# Reading a minibinder interface on a GRAM domain protein

A phenylalanine in a loop, with leucines and glycines for neighbours, is the landmark of this site on the GRAM domain-containing protein from Tumebacillus. Nearby strands add a mixture of polar and nonpolar side chains. We start from a 76-residue minibinder and compare each mutant with the working design, the best one so far. All structures and binding changes here are computed, with none measured at the bench.

Target sequence, possibly one domain of the protein: MEDVLTSAGEQTLWSGLANRTQNAFRAVSGTLYLTNRKLSFVVHPFDSNVWGQNWSAELHEIKAVDLHPIDLKDLFGGGLRKRLRVEMVDGSVELFVVNHLERVIALLRQQIC

Starting binder: SEEELFRLFLRFFVEELERRRVDAGDPVIFANIRNIFRNVVLVEPPPDNMPEVAREAAEIAVRGIREYLRERRRAQ

A model of the two together, with the target as the first chain:
Amino acid sequence: MEDVLTSAGEQTLWSGLANRTQNAFRAVSGTLYLTNRKLSFVVHPFDSNVWGQNWSAELHEIKAVDLHPIDLKDLFGGGLRKRLRVEMVDGSVELFVVNHLERVIALLRQQIC
Amino acid sequence: SEEELFRLFLRFFVEELERRRVDAGDPVIFANIRNIFRNVVLVEPPPDNMPEVAREAAEIAVRGIREYLRERRRAQ
Repeated sequence: MEDVLTSAGEQTLWSGLANRTQNAFRAVSGTLYLTNRKLSFVVHPFDSNVWGQNWSAELHEIKAVDLHPIDLKDLFGGGLRKRLRVEMVDGSVELFVVNHLERVIALLRQQIC
Repeated sequence: SEEELFRLFLRFFVEELERRRVDAGDPVIFANIRNIFRNVVLVEPPPDNMPEVAREAAEIAVRGIREYLRERRRAQ
């Protein structure tokens, strides 16, 4: 029941553990929150995450979500698992390791289109 | 705890490397092993079935590392 992501009229629809890929050698651990307005990643306060950054996107800023296949270019950054690929309308891409990936993709697709 | 799960993962990871005869002597792999663990094992601590979770994660990690090492050899 943290209010960091719940403002007036905003409801958390789903949340779950996630690792956000930074590069080939690093992913930062956190929690991914989906609300009726945005998708947000909140970094956990671990030593390995001390320089990690929160990330968020309003749902209208998200162009598509897809499965990103196993990608050995990101061996230490999350590429040993299939990842959630969030494509932004501005062309940027975010990659997250999440559990129950196909359910998360389906839920996000319901919210963005 | 997460550390308890990580120690089980490491034990099974080494066993799986030996079982599959994977030469993971590359210091980059072990320098980043906690990152591999955290990215393969994404569970609320502590899971009820820690040994099984840890063993499955080790199998996934070794499989990927074996393929990674094969790709590096081709690139060299």

In the starting model, the binder's helix 2 runs past target Phe76, Leu80 and Asn19. The following binder loop reaches target Leu17 and Val97, while helix 3 meets target Leu72 and Leu75.

## Helix 2 beside target Ser48

On a quick pass, R38E seems to hurt predicted binding. Binder Arg38 hydrogen-bonds to target Ser48 and, through its backbone, to target Asn19. Glutamate keeps only the backbone bond. The shorter, oppositely charged side chain probably cannot stand in for arginine as a hydrogen-bond donor, and Arg38 stays.

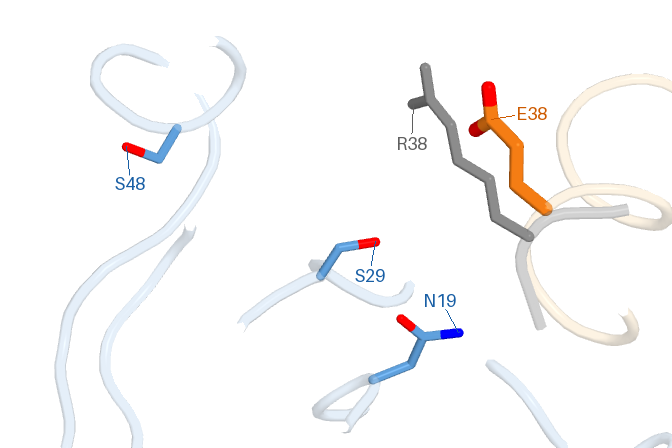
R38E near target Asn19, Ser29 and Ser48, with the old side chain gray, the new one orange and target residues blue. Throughout, dashed lines are the polar contacts of just the one model drawn; the text counts only contacts that most of the models share.

## Helix 3 and the leucine-rich target loop

For Y68Q, the direction of predicted binding is downward. Binder Tyr68 rests against target Leu75, whereas the glutamine mutant cannot be placed reliably. A flexible polar amide is plausibly a poor substitute for a broad ring beside leucine.

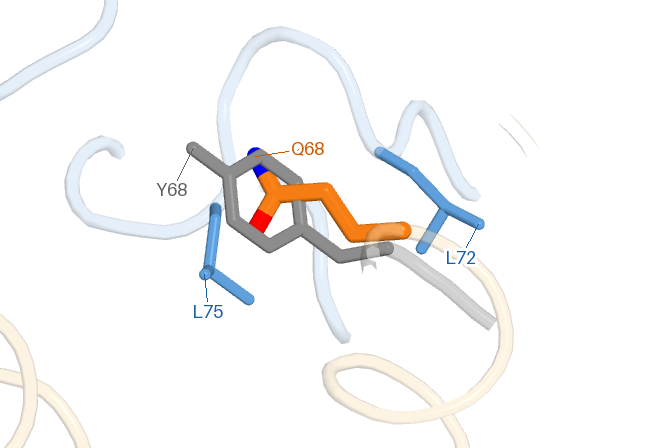
Y68Q beside target Leu72 and Leu75.

With A61L, binding drops, per the model. Alanine and leucine at this helix 3 position both only graze target Leu80. Elsewhere, binder Ile29 gains contact with target Phe76, but binder Ile36 loses Leu80. The added bulk may disturb helix 2 without gaining useful packing of its own.

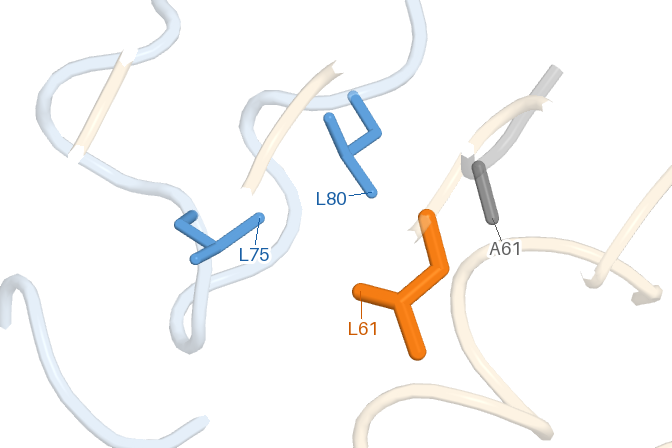
A61L with target Leu75 and Leu80.

Y68T is predicted to be weaker than the working design. The tyrosine that covers target Leu75 is gone, and no dependable bound arrangement emerges. Threonine, like glutamine, lacks a large nonpolar face, which may be what this position needs.

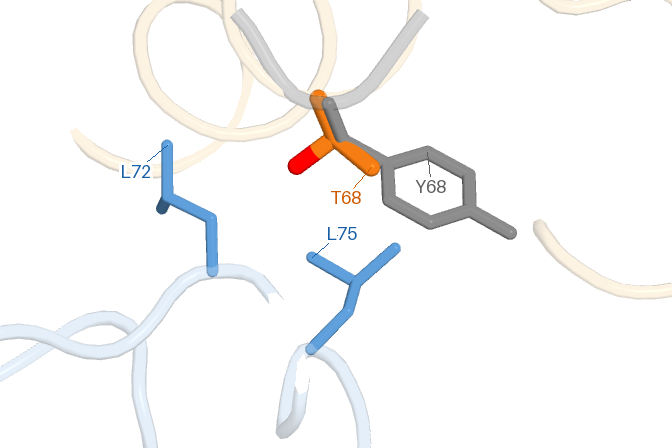
Y68T beside target Leu72 and Leu75.

At first look, A61E seems to hurt predicted binding badly. Binder Ala61 lies just within reach of target Leu80, and the mutant's placement is uncertain. Both replacements here add bulk, but glutamate also brings a charge near a hydrophobic side chain, which could explain its larger penalty.

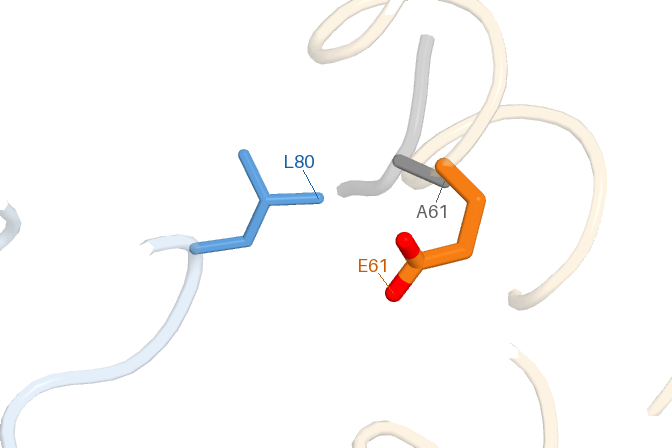
A61E near target Leu80.

## Where helix 2 and its loop meet the strands

For N39K, predicted binding points sharply downward. Binder Asn39 links two parts of the target, hydrogen-bonding to Asn19 and the Phe76 backbone while lying against Gly78. The lysine mutant has no reliable pose. A compact amide can both donate and accept hydrogen bonds, and a long cation probably fits this space badly. The starting sequence is still the working design.

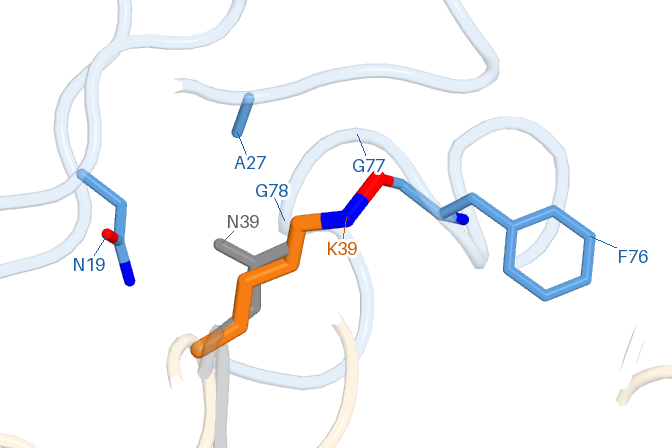
N39K among target Asn19, Ala27, Phe76, Gly77 and Gly78.

With E44M, modelled binding rises. Both side chains at this binder loop position lie against target Leu17, so the partner is unchanged. Methionine's uncharged, greasy chain presumably suits leucine better than a carboxylate does. E44M is carried forward.

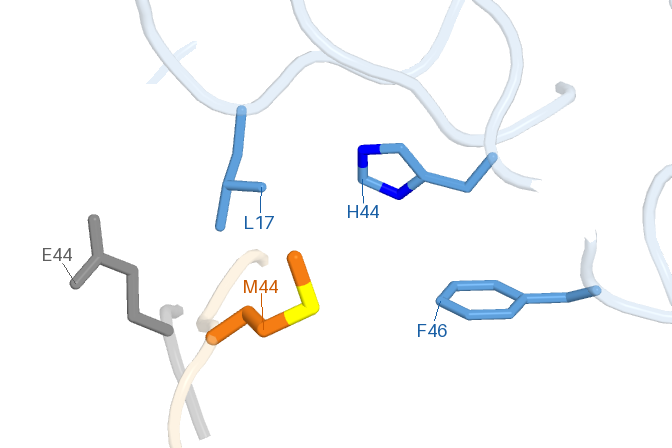
E44M with target Leu17, His44 and Phe46.

## Around target Phe76 and Leu75

Against the working design, N35S is computed to be weaker. Binder Asn35, on helix 2, only brushes target Phe25 and Phe76, while serine forms a hydrogen bond to the Phe76 backbone. These contacts do not explain the loss, a reminder that a new hydrogen bond need not improve an interface.

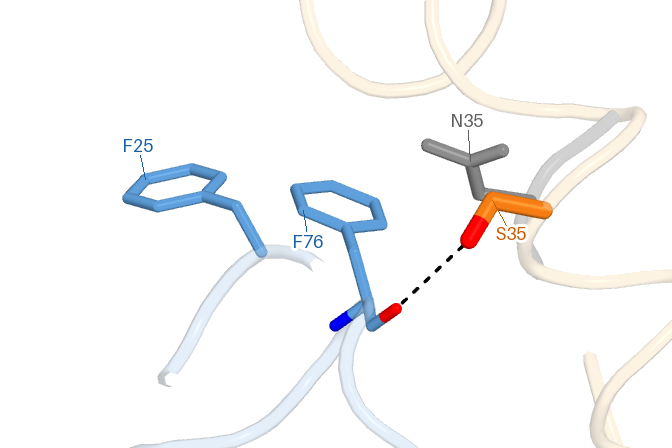
N35S near target Phe25 and Phe76.

Y68W seems to help predicted binding. Tryptophan keeps tyrosine's contact with target Leu75, and binder Asn35 now settles against target Phe76. Together with the glutamine and threonine mutants, this suggests that position 68 benefits from a large aromatic surface. Trp68 joins Met44 in the working design.

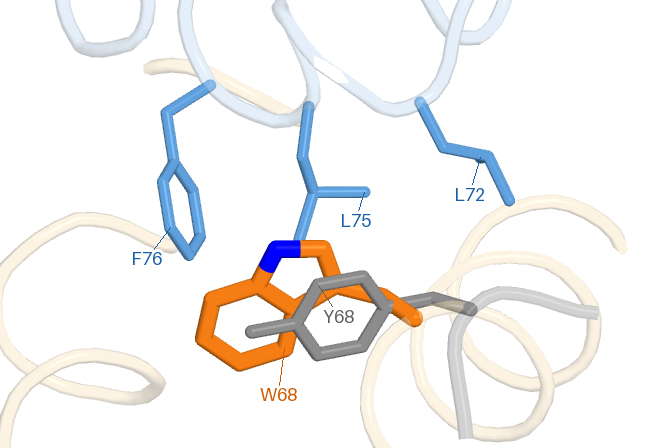
Y68W beside target Leu72, Leu75 and Phe76.

## The edges of the interface

For P46E, the predicted direction is steeply downward. Binder Pro46 has no consistent contact with the target, yet the glutamate mutant cannot be positioned with confidence. Direct contacts offer no explanation. Proline restricts its backbone, so it may hold the binder loop in a useful shape.

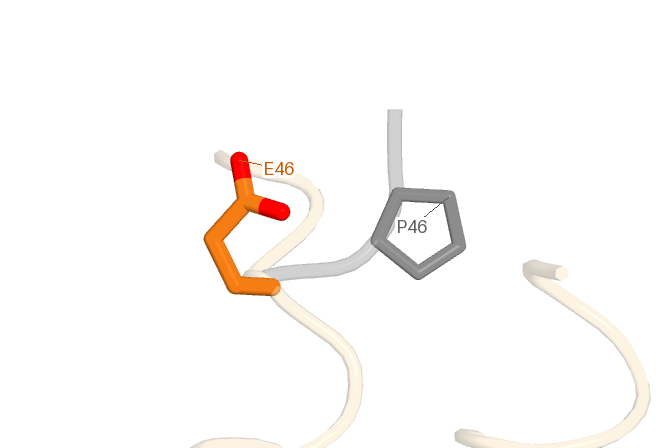
P46E laid onto the earlier design's pose, with no target residue close enough to draw.

With E71L, binding rises in the model. Binder Glu71, on helix 3, hardly reaches target Leu72, whereas leucine packs against it. Pairing these nonpolar side chains probably shields more hydrophobic surface from water. E71L is kept.

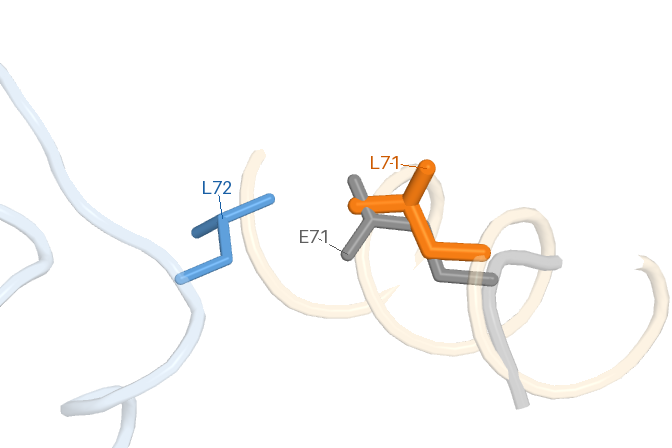
E71L beside target Leu72.

## Nonpolar side chains of helix 2 and its loop

I36L is predicted to be far weaker than the working design. Binder Ile36 sits against target Phe76 and Leu80, and leucine touches these as well as Leu75. Binder Val28 gains target Phe25, while binder Trp68 loses a contact it has with target Leu72. The contacts alone hardly account for so large a fall. Moving the side chain's branch point may alter how the helices seat, so even an isomer is no safe replacement.

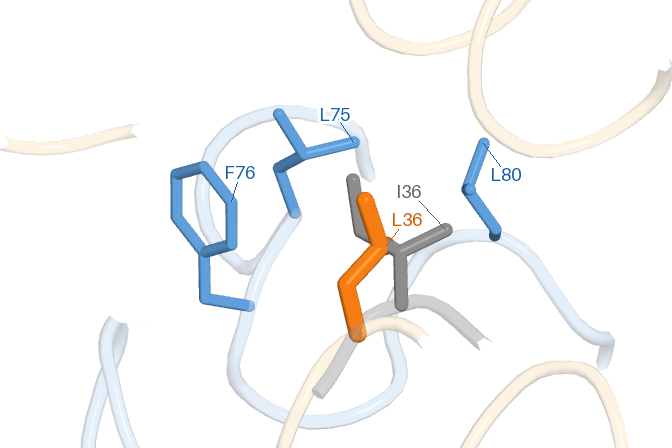
I36L with target Leu75, Phe76 and Leu80.

On a quick pass, V43G seems to improve predicted binding. Valine and glycine both only skim target Leu17. Elsewhere, binder Val28 loses target Phe76, binder Asn39 loses its bond to the Phe76 backbone, and binder Met44 loses Leu17. These losses do not explain a gain, though glycine may let the loop adopt a less strained shape. Gly43 enters the working design.

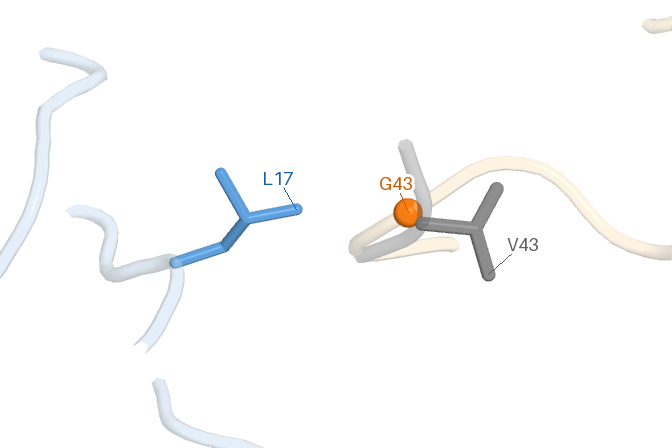
V43G near target Leu17.

For L42Y, modelled binding heads sharply downward. Binder Leu42 nestles among target Leu17, Ala18, Val97, Val98 and Asn99. Tyrosine retains Leu17, Ala18 and a backbone bond to Asn99, but leaves the valines for target Asn19 and Ser29. Helix 2 contacts also rearrange: binder Ile36, for example, loses target Leu75, while binder Arg38 gains target Phe46. The ring is probably too large for the space leucine fills.

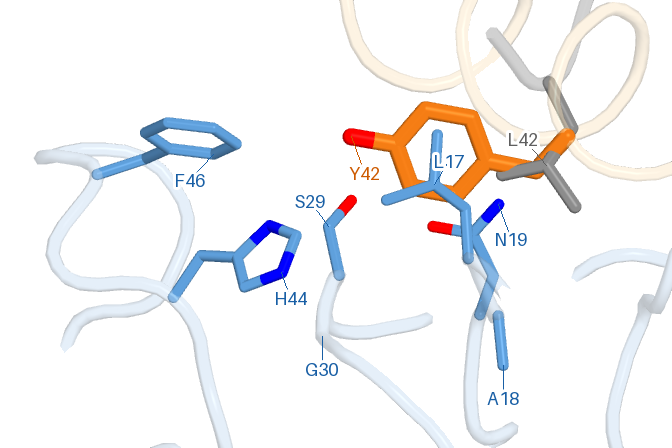
L42Y with target residues including Leu17, Ala18, Asn19 and Ser29.

## Along the binding face of helix 2

With N35Y, computed binding drops. In the working design, Asn35 hydrogen-bonds to the target's Phe25 backbone and touches its Phe76. Tyrosine instead packs against and hydrogen-bonds to target Arg26, and binder Asn39 regains its bond to the Phe76 backbone. Since serine also fares worse, asparagine's particular reach may suit this spot.

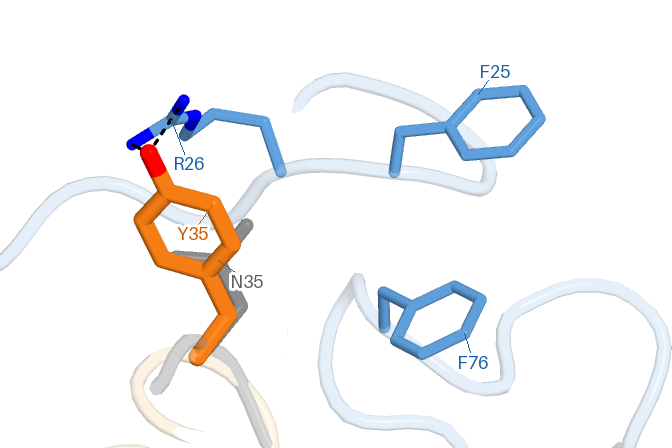
N35Y near target Phe25, Arg26 and Phe76.

Compared with the working design, R38I is predicted to be weaker. Binder Arg38 now hydrogen-bonds to target Ser29, and isoleucine preserves only the backbone bond to target Asn19. An acidic and a nonpolar replacement thus both forfeit a serine partner, suggesting that a long hydrogen-bond donor matters here.

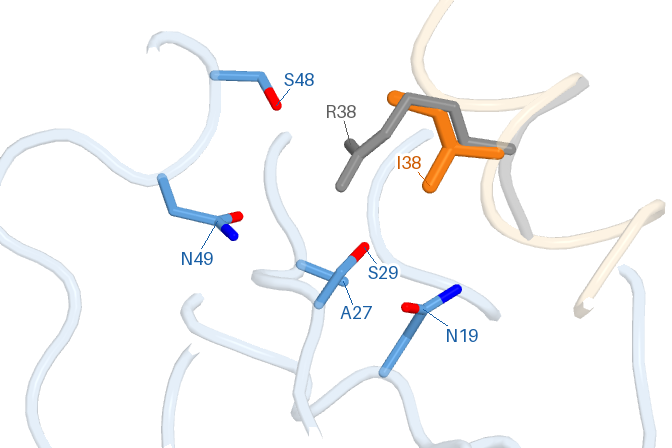
R38I with target Asn19, Ala27, Ser29, Ser48 and Asn49.

N32G seems to hurt modelled binding. Binder Asn32 leans on target Phe76, which glycine scarcely reaches, although binder Val28 regains contact with that ring. Lost side-chain packing and glycine's tendency to destabilize helices could both contribute.

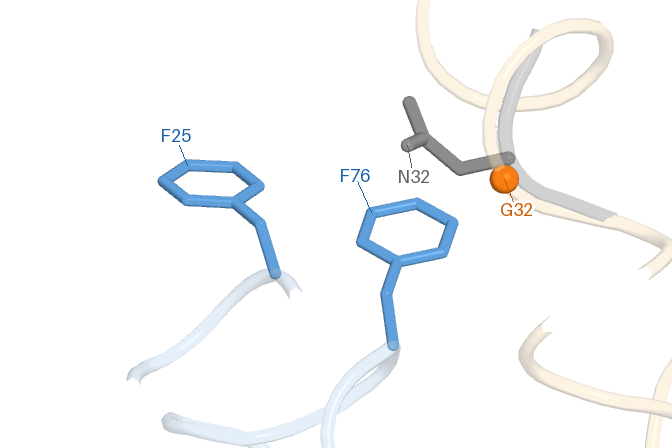
N32G beside target Phe25 and Phe76.

For N39Y, the predicted change is strongly downward. Binder Asn39 still bonds to target Asn19 and lies against target Gly78, but the tyrosine mutant yields no trustworthy placement. As with lysine, a larger side chain probably lacks room so near the target backbone.

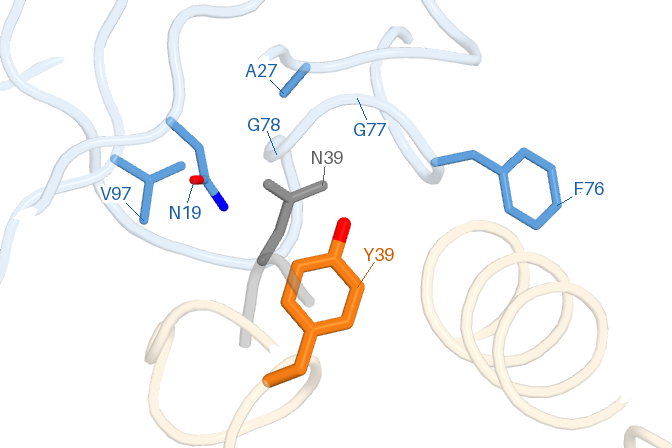
N39Y laid onto the earlier design's pose, with target residues including Asn19, Phe76, Gly78 and Val97.

With V40G, binding falls, per the model. The backbone of binder Val40 hydrogen-bonds to target Arg81. Glycine makes only glancing contact, and Arg81 bonds to the backbone of binder Asn39 instead. Valine may help by keeping the end of the helix in position, and it is retained.

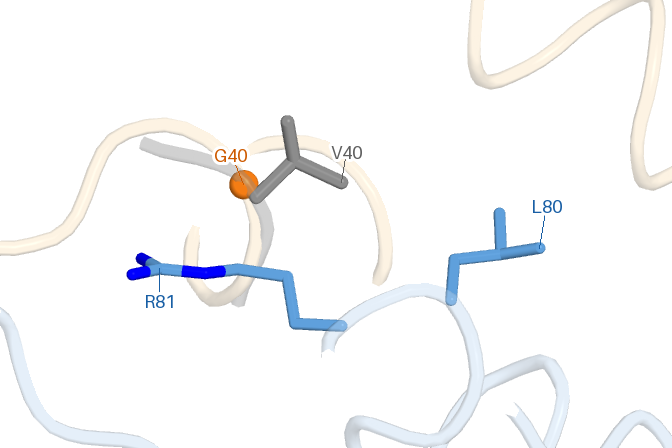
V40G beside target Leu80 and Arg81.

## The interface as a whole

The best design overall carries V43G/E44M/Y68W/E71L. It is predicted to bind far better than the starting design, and its interface is modelled with confidence.

Final binder: SEEELFRLFLRFFVEELERRRVDAGDPVIFANIRNIFRNVVLGMPPPDNMPEVAREAAEIAVRGIREWLRLRRRAQ

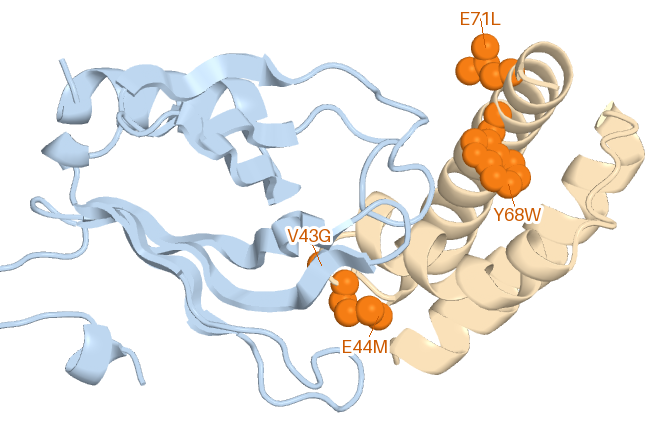
The final complex, with the target pale blue, the binder pale orange and the side chains that differ from the start as orange spheres.

Against the target's hydrophobic loop, the predictions favor nonpolar side chains of the appropriate shape. Binder Ile36 meets target Leu75, Phe76 and Leu80, a large aromatic at binder position 68 covers Leu75 and Phe76, and leucine at position 71 meets target Leu72. On the strand side, they favor leucine at binder position 42, seated by target Leu17 and Val97.

On helix 2, they favor keeping the original polar residues: binder Asn32 and Asn35 beside target Phe76, Arg38 reaching a target serine, and above all the compact Asn39 between target Asn19 and Gly78. Nearby on the binder, they favor Val40, Gly43 and Pro46, perhaps for backbone shape, and methionine over glutamate at 44, although its packing does not persist in the final design.

The predictions argue against small polar residues at binder position 68, glycine at 32 or 40, and added bulk at 61. They argue most strongly against large side chains at 39, tyrosine at 42, glutamate at 46 or 61, and the seemingly mild exchange of isoleucine for leucine at 36.